A phenylalanine sits amid a greasy helical stretch of an FAD/FMN-containing dehydrogenase from Pseudomonadaceae, with charged loops nearby. That surface is the target for an 86-residue minibinder with three helices.

Target sequence: MKFWTLLLLSLLPCWAMALEVGERLPPWTLLDQFDAPYSLNEDARILLVARDMGGAKLVNAALQGQPKGYLEGRKAVFLADIQRMPALIARMFALPSMRSYDYRVVLDREGRIAPNYGVADDSVLWLELDHQRVVAQHAFTDAAALKTALEQAQK

Starting binder: SLSEEEWRRRADAYVRSMIRLLEALYRRFRDPLTRAAIEQFKRHLEDVRAGRKGRSYLEEIKDAYEIFLIHLPNFVARKERELAAQ

Here is the predicted structure of the unmutated complex.
């Protein structure tokens, strides 16, 4: 087997669709469901990312029954990409529903941030951060597994 | 993949279904945002029929319809409470 072929195989799947471990996330500011700003900062330890309804439903199910402040106590932030949601549908239906949640939803309404992270359909991307550097990443497709991971994150 | 005629036919059906449901909500609740949404989807329908929407619109309207159905009970409950408080 040619040395060149092995190098190409080792690079293709990693950089095409997902972040690399060790990568520093650029800072950003987005609005939550109350139009309050959140800025990614060095205190964030866990970033949960959903790109669609399937992923958002997993997060909602994993957080069901948890008190207000549960994510904050774990230095966790939930980022939802809602760029595909029409603005009037969001204003009429989704945003009012999210305001009743016991957790914060940071909203990427224009798809400026979340697409850069390589989130799969019907999944939640879990990024572990150390001063905005990615130290580990996981994908969840099961709400019970995500719930267990959050419980074990200890804060 | 779907032919040009088939995807446009499905998008047309989804948009018409969305408009009918929004009109029913408007008849009940008279919410100005609901009226604005009806007018927006009527423009989308014209654009679909005129060839001004691309194939990606079928997935957009399907997603919008799913979001609508998921959140509809909360919308109705909220609007019923507002009416009862009048």
């Amino acid at each position: 087997m040619k040395f060149w072929t092995l190098l190409l195989l080792s690079l293709l799947p990693c950089w095409a669709m997902a972040l690399e471990v060790g990568e520093r996330l650029p800072p950003w500011t987005l609005l939550d469901q109350f139009d309050a700003p959140y800025s990614l900062n060095e205190d964030a330890r866990i970033l949960l990312v959903a790109r669609d309804m399937g992923g958002a439903k997993l997060v909602n199910a994993a957080l069901q029954g948890q008190p207000k402040g549960y994510l904050e106590g774990r230095k966790a932030v939930f980022l939802a990409d809602i760029q595909r949601m029409p603005a009037l549908i969001a204003r009429m239906f989704a945003l009012p529903s999210m305001r009743s949640y016991d957790y914060r939803v940071v909203l990427d309404r224009e798809g400026r941030i979340a697409p850069n992270y390589g989130v799969a359909d019907d999944s939640v991307l879990w990024l572990e951060l150390d001063h905005q550097r990615v130290v580990a990443q996981h994908a969840f497709t099961d709400a019970a597994a995500l719930k267990t991971a959050l419980e074990q994150a200890q804060k | 993949s779907l032919s040009e005629e088939e995807w446009r036919r499905r998008a047309d059906a989804y948009v018409r279904s969305m408009i009918r449901l929004l009109e029913a909500l408007y008849r009940r609740f008279r919410d100005p945002l609901t009226r604005a949404a009806i007018e927006q989807f009527k423009r989308h329908l014209e654009d679909v029929r005129a060839g001004r929407k691309g194939r990606s619109y079928l997935e957009e309207i399907k997603d919008a319809y799913e979001i609508f159905l998921i959140h509809l009970p909360n919308f109705v409950a909220r609007k019923e409470r507002e009416l009862a408080a009048q």

Every structure and binding outcome here is computed, and none is measured. Each mutant is built on the running best, initially the starting binder, and compared with it.

## Position 68

Would F68A help or hurt the predicted interaction with the target?

Result: Help, by a lot. On the binder's third helix, alanine still touches target Phe93, as the phenylalanine did. Binder Met18 and Leu22 now reach target Ile89 and Met92 respectively, suggesting that the bulky ring kept the first helix away. This mutant becomes the running best.

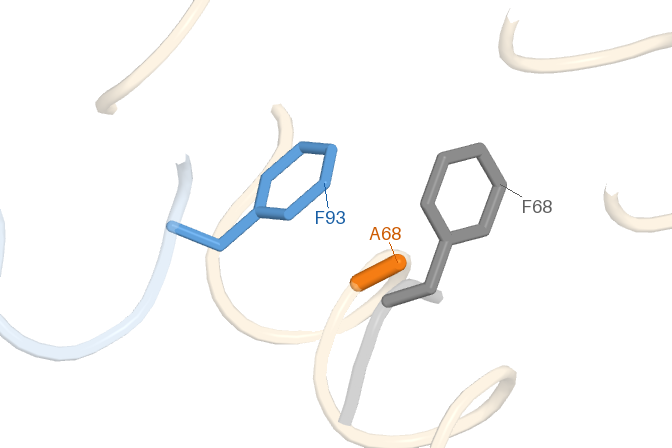
F68A beside target Phe93, with the old side chain gray, the new one orange and target residues blue. Only one of the repeated predictions is pictured each time, with dashes for its possible hydrogen bonds; the description keeps to bonds found in a majority of the models.

## Positions 40 and 78

Is predicted binding lower or higher after Q40W/R78M?

Result: Much lower. In the running best, Gln40 rests against target Leu88, while Arg78 lies on target Pro96 and hydrogen-bonds to the Met92 backbone. Methionine cannot donate that bond, and tryptophan may crowd its neighbors, but the mutant cannot be placed reliably, so both explanations are guesses.

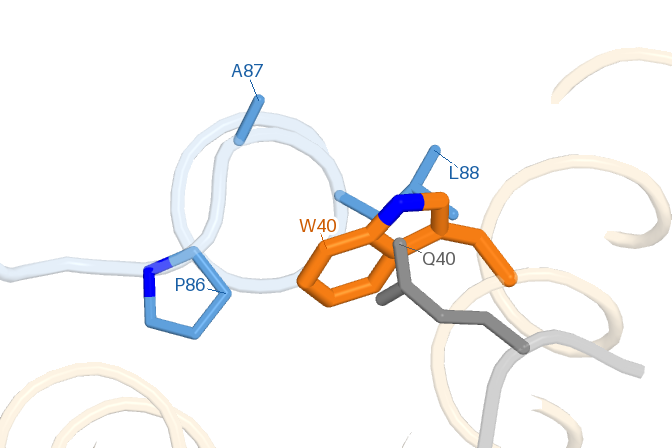
Q40W, overlaid on the earlier pose, near target Pro86, Ala87 and Leu88.

## Position 59

Does the E59K mutant hold the target more tightly in the model?

Result: Seemingly not; its grip stays similar. Binder Glu59 has no consistent partner, whereas lysine forms a salt bridge with target Asp52. Binder Ile70 meanwhile leaves target Lys57, and the replacement is not kept.

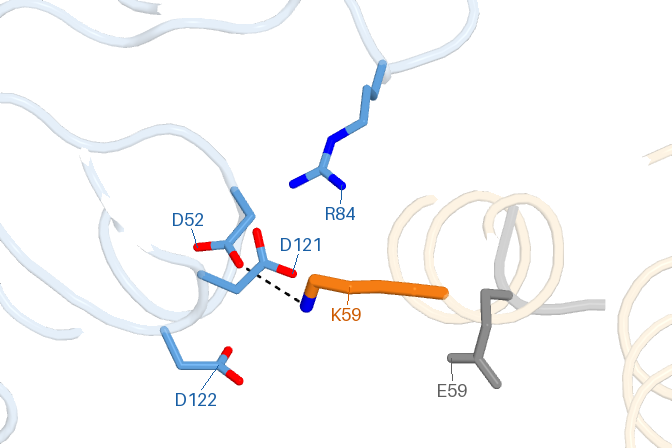
E59K with target Asp52, Arg84, Asp121 and Asp122.

## Positions 64 and 67

Would A64F/I67F help or hurt the modelled interaction?

Result: Hurt, badly. Binder position 64 stays on target Pro86, and Phe67 adds target Phe93 and Ala94 to the isoleucine's contacts. However, binder Met18, Leu22 and Ile70 lose target Ile89, Phe93 and Lys57 respectively. The added rings may prop the surfaces apart.

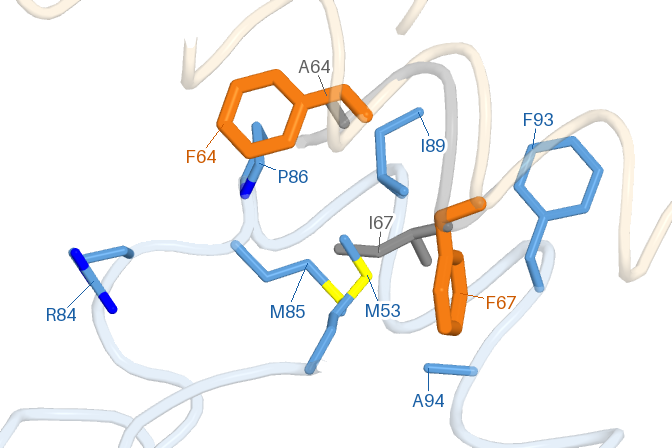
A64F/I67F with target Met53, Met85, Pro86, Ile89 and Phe93.

## Positions 34, 74 and 75

Does computed binding fall or rise with T34D/N74S/F75V?

Result: It falls steeply. Binder Asp34 gains a salt bridge to target Arg91, but Ser74 lacks the asparagine's hydrogen bond to target Ser97, and Val75 no longer reaches target Met92. The binder shifts, costing first-helix contacts. No single replacement can take the blame.

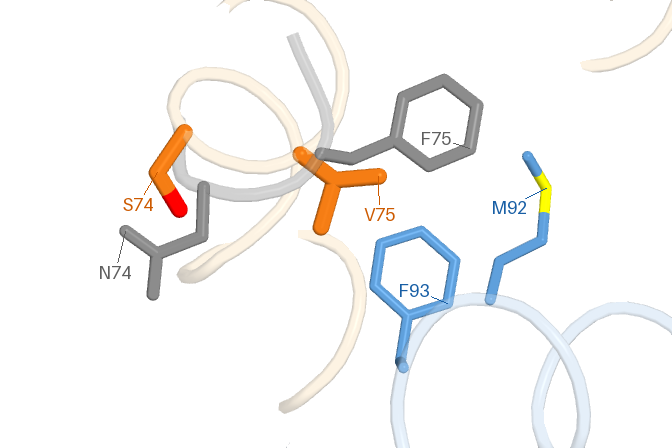
N74S/F75V near target Met92 and Phe93, with the old binder overlaid on the new pose.

## Positions 33 and 68

Is L33Y/A68L expected to tighten the binder's hold?

Result: Seemingly not; its grip loosens. Tyr33 keeps the leucine's contacts with target Arg91 and Met92 but misses Leu88. Leu68 still meets target Phe93, yet binder Leu22 loses target Met92. That fits a preference for a small residue at 68, although the tyrosine may also contribute.

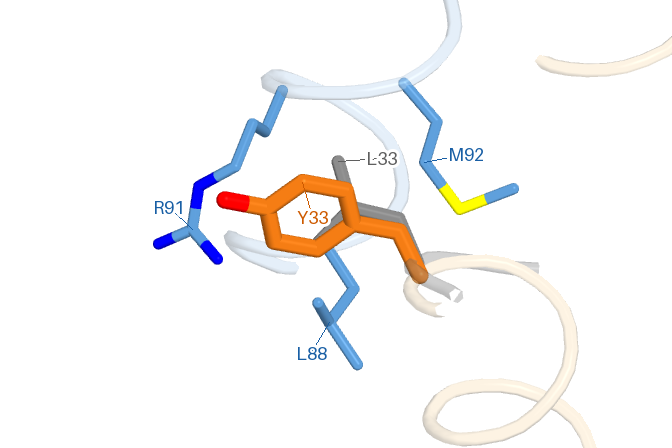
L33Y with target Leu88, Arg91 and Met92.

## Positions 65 and 67

Would Y65F/I67F help or hurt predicted binding?

Result: Hurt, considerably. Binder position 65 has no lasting target contact with either ring. At 67, phenylalanine trades target Ile89 for Phe93 and Ala94, while binder His71 loses its own contact with Ala94. The new ring may compete for space with that histidine, one helical turn away.

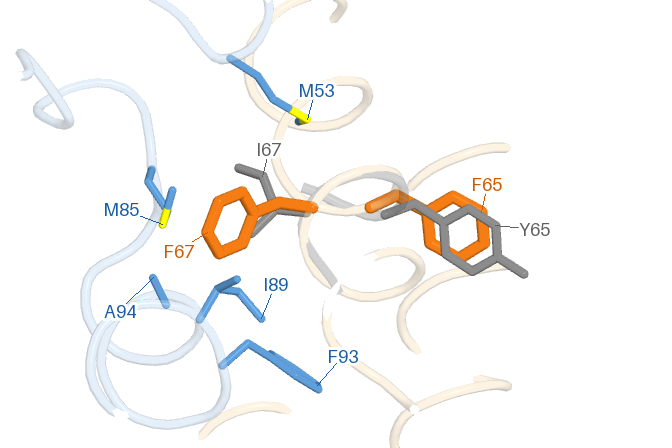
Y65F/I67F with target Met53, Met85, Ile89, Phe93 and Ala94.

## Positions 59 and 60

Is modelled binding lower or higher after E59K/E60D?

Result: Higher. Neither original glutamate engages the target steadily. Now Lys59 forms salt bridges with target Asp52 and Asp122, and Asp60 pairs with target Arg84. Since E59K alone made little difference, the shorter acid at 60 appears to matter, either directly or by helping the lysine settle. Both join the running best.

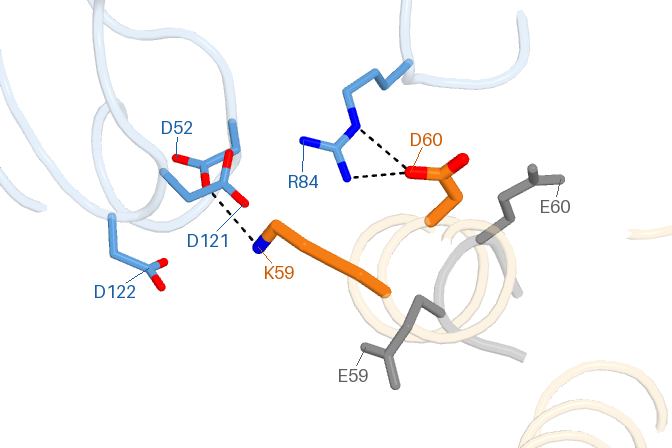
E59K/E60D with target Asp52, Arg84, Asp121 and Asp122.

## Positions 41, 67 and 71

Does F41M/I67F/H71Q give a tighter predicted grip?

Result: Seemingly yes. Met41 keeps the old ring's contacts with target Pro86 and Ile89. Phe67 leaves target Ile89 and spreads onto Phe93, Ala94 and Ser97, while Gln71 gives up the histidine's contact with target Ala94 and hydrogen bond to Ser97. Binder Gln40 also gains a hydrogen bond to the target's Leu88 backbone.

Earlier mutants containing I67F fared poorly, so flexible neighbors at 41 and 71 may make room for the ring, though their contributions cannot be separated. All three replacements carry forward.

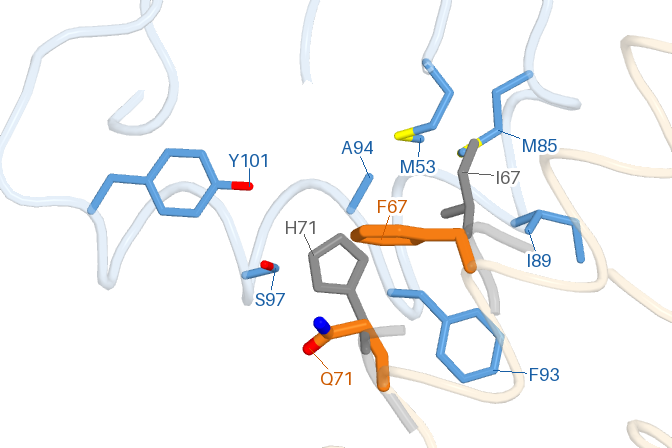
I67F/H71Q with target Met53, Met85, Phe93, Ala94 and Ser97.

## Position 60

Would D60M help or hurt the computed interaction?

Result: Hurt. Methionine lies against target Arg84, Met85 and Pro86 but cannot reproduce the aspartate's salt bridge to Arg84. Binder Phe67 also loses target Met85. Extra greasy contact seems a poor exchange for the charge pair.

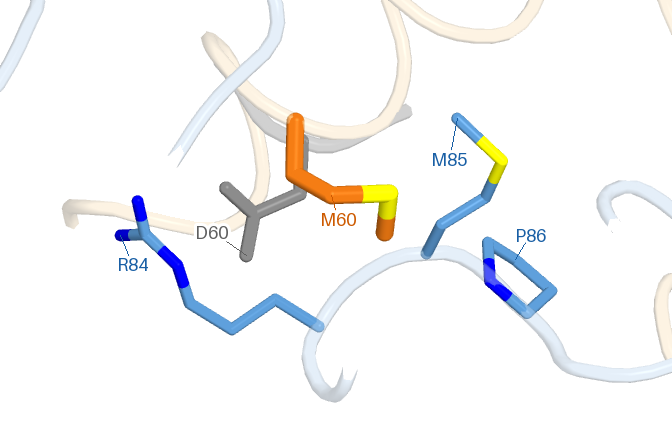
D60M with target Arg84, Met85 and Pro86.

## Positions 40, 42 and 65

Is predicted affinity lower or higher after Q40E/K42R/Y65F?

Result: Neither; essentially the same. Glu40 hydrogen-bonds to the target backbone at Ala87 as well as Leu88, the glutamine's partner. The cost of pulling a charge away from water may cancel that gain. Binder positions 42 and 65 remain without steady target partners, and the running best stands.

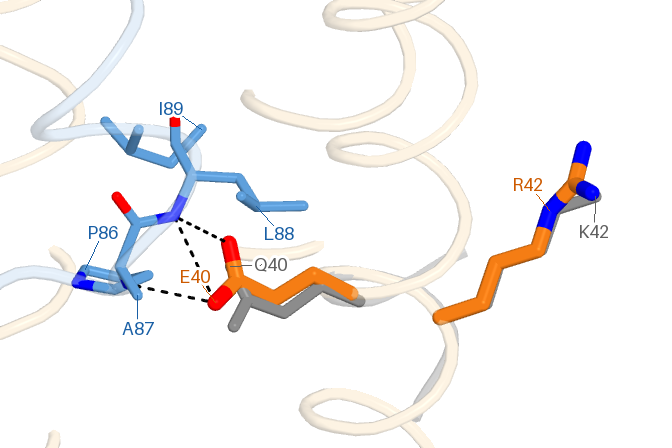
Q40E/K42R with target Pro86, Ala87, Leu88 and Ile89.

## Positions 60 and 71

Does the D60T/Q71M mutant cling more tightly in the model?

Result: Seemingly not; its hold weakens. Thr60 touches target Arg84 without the salt bridge. Met71 keeps the glutamine's contacts with target Phe93 and Ser97, but binder Phe67 slips off target Met85 and Ser97. The missing charge is a plausible cause, as with D60M, though Q71M may share responsibility.

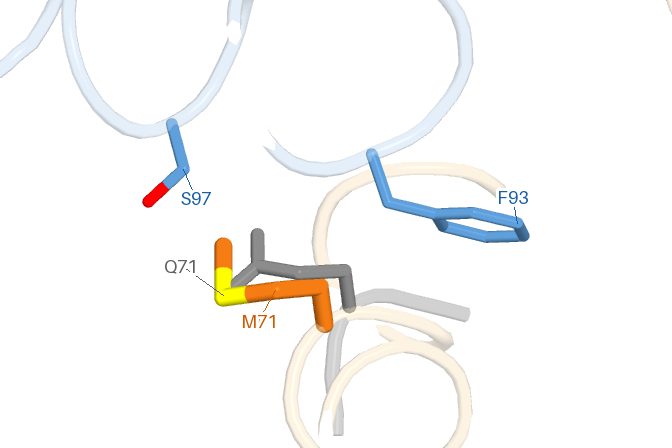
Q71M with target Phe93 and Ser97.

## Positions 40 and 71

Would Q40E/Q71N help or hurt the predicted interaction?

Result: Neither, really. Glu40 again adds a hydrogen bond to the target's Ala87 backbone. Asn71 stays against target Phe93 and hydrogen-bonds to Ser97, which glutamine simply touches. These similar polar side chains look roughly interchangeable, and neither replacement is kept.

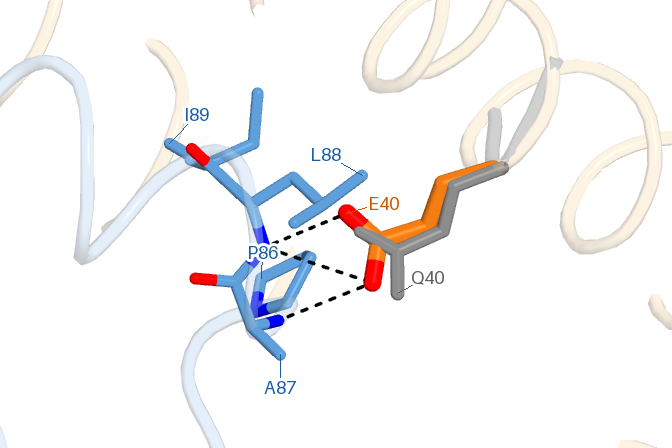
Q40E with target Pro86, Ala87, Leu88 and Ile89.

## Positions 48, 65 and 67

Is computed binding lower or higher after V48L/Y65F/F67L?

Result: Neither; it hardly moves. Leu67 covers target Met53, Met85, Phe93 and Ala94 as phenylalanine does, missing only Ser97, so an aromatic ring seems optional. Binder positions 48 and 65 make no regular target contact before or after. The running best is unchanged.

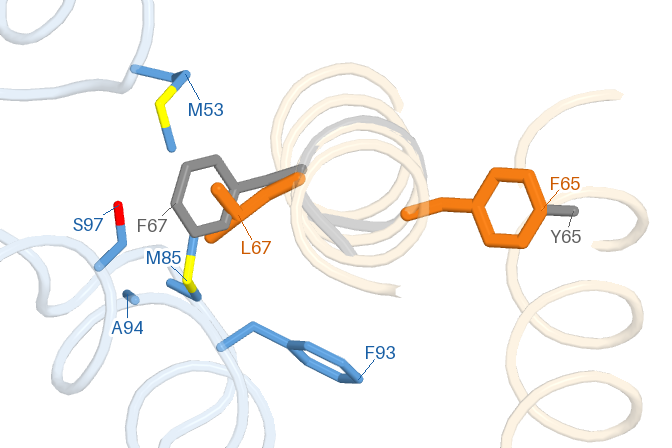
Y65F/F67L with target Met53, Met85, Phe93, Ala94 and Ser97.

## Positions 34 and 56

Is the T34I/S56R mutant predicted to hold on more tightly?

Result: Seemingly not; its grip is about the same. Ile34 meets target Met92 just as threonine does. Where Ser56 only grazes target Arg84, arginine presses close to that like charge and forms a salt bridge with target Asp121. Binder Asp60 loses its bridge to Arg84, so gain and loss may cancel. The mutant is set aside.

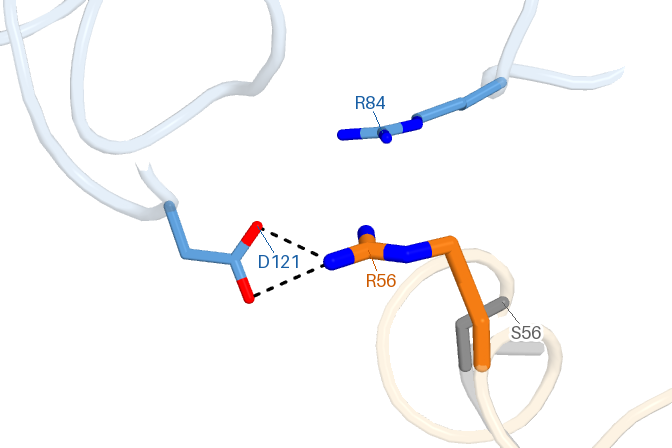
S56R with target Arg84 and Asp121.

## What the target wants

The best design overall carries F41M/E59K/E60D/I67F/F68A/H71Q. It is predicted to bind far better than the start, with a confidently modelled interface.

Final binder: SLSEEEWRRRADAYVRSMIRLLEALYRRFRDPLTRAAIEQMKRHLEDVRAGRKGRSYLKDIKDAYEFALIQLPNFVARKERELAAQ

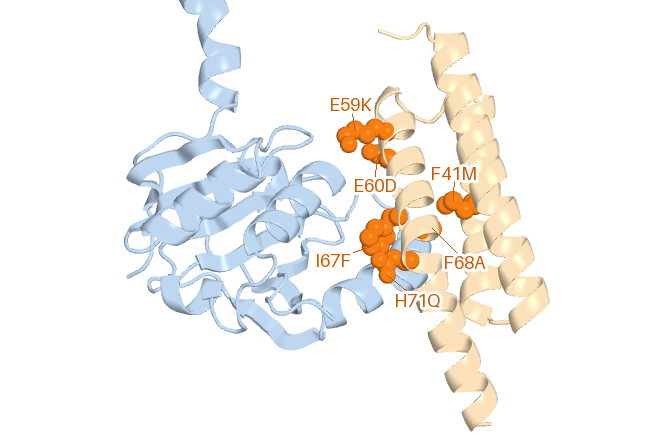
The final complex, with the target pale blue, the binder pale orange and side chains that differ from the start as orange spheres.

The predictions favor a hydrophobic face over target Leu88, Ile89, Met92 and Phe93, supplied by binder Met18, Leu22, Leu33, Met41 and Phe75, with a small alanine at 68 against target Phe93. At binder position 67, phenylalanine or leucine suits the surface between target Met53 and Ala94 when accompanied by Met41 and Gln71.

Around that core, they favor binder Lys59 together with Asp60, matching target Asp52, Asp122 and Arg84. Glutamine or glutamate at binder position 40 and arginine at 78 supply hydrogen bonds to the target backbone, and either glutamine or asparagine serves at 71.

They argue against bulk at binder position 68, an uncharged residue at 60, and Phe67 while Phe41 and His71 remain. Q40W/R78M and T34D/N74S/F75V are also combinations to avoid, though their individual replacements are untested.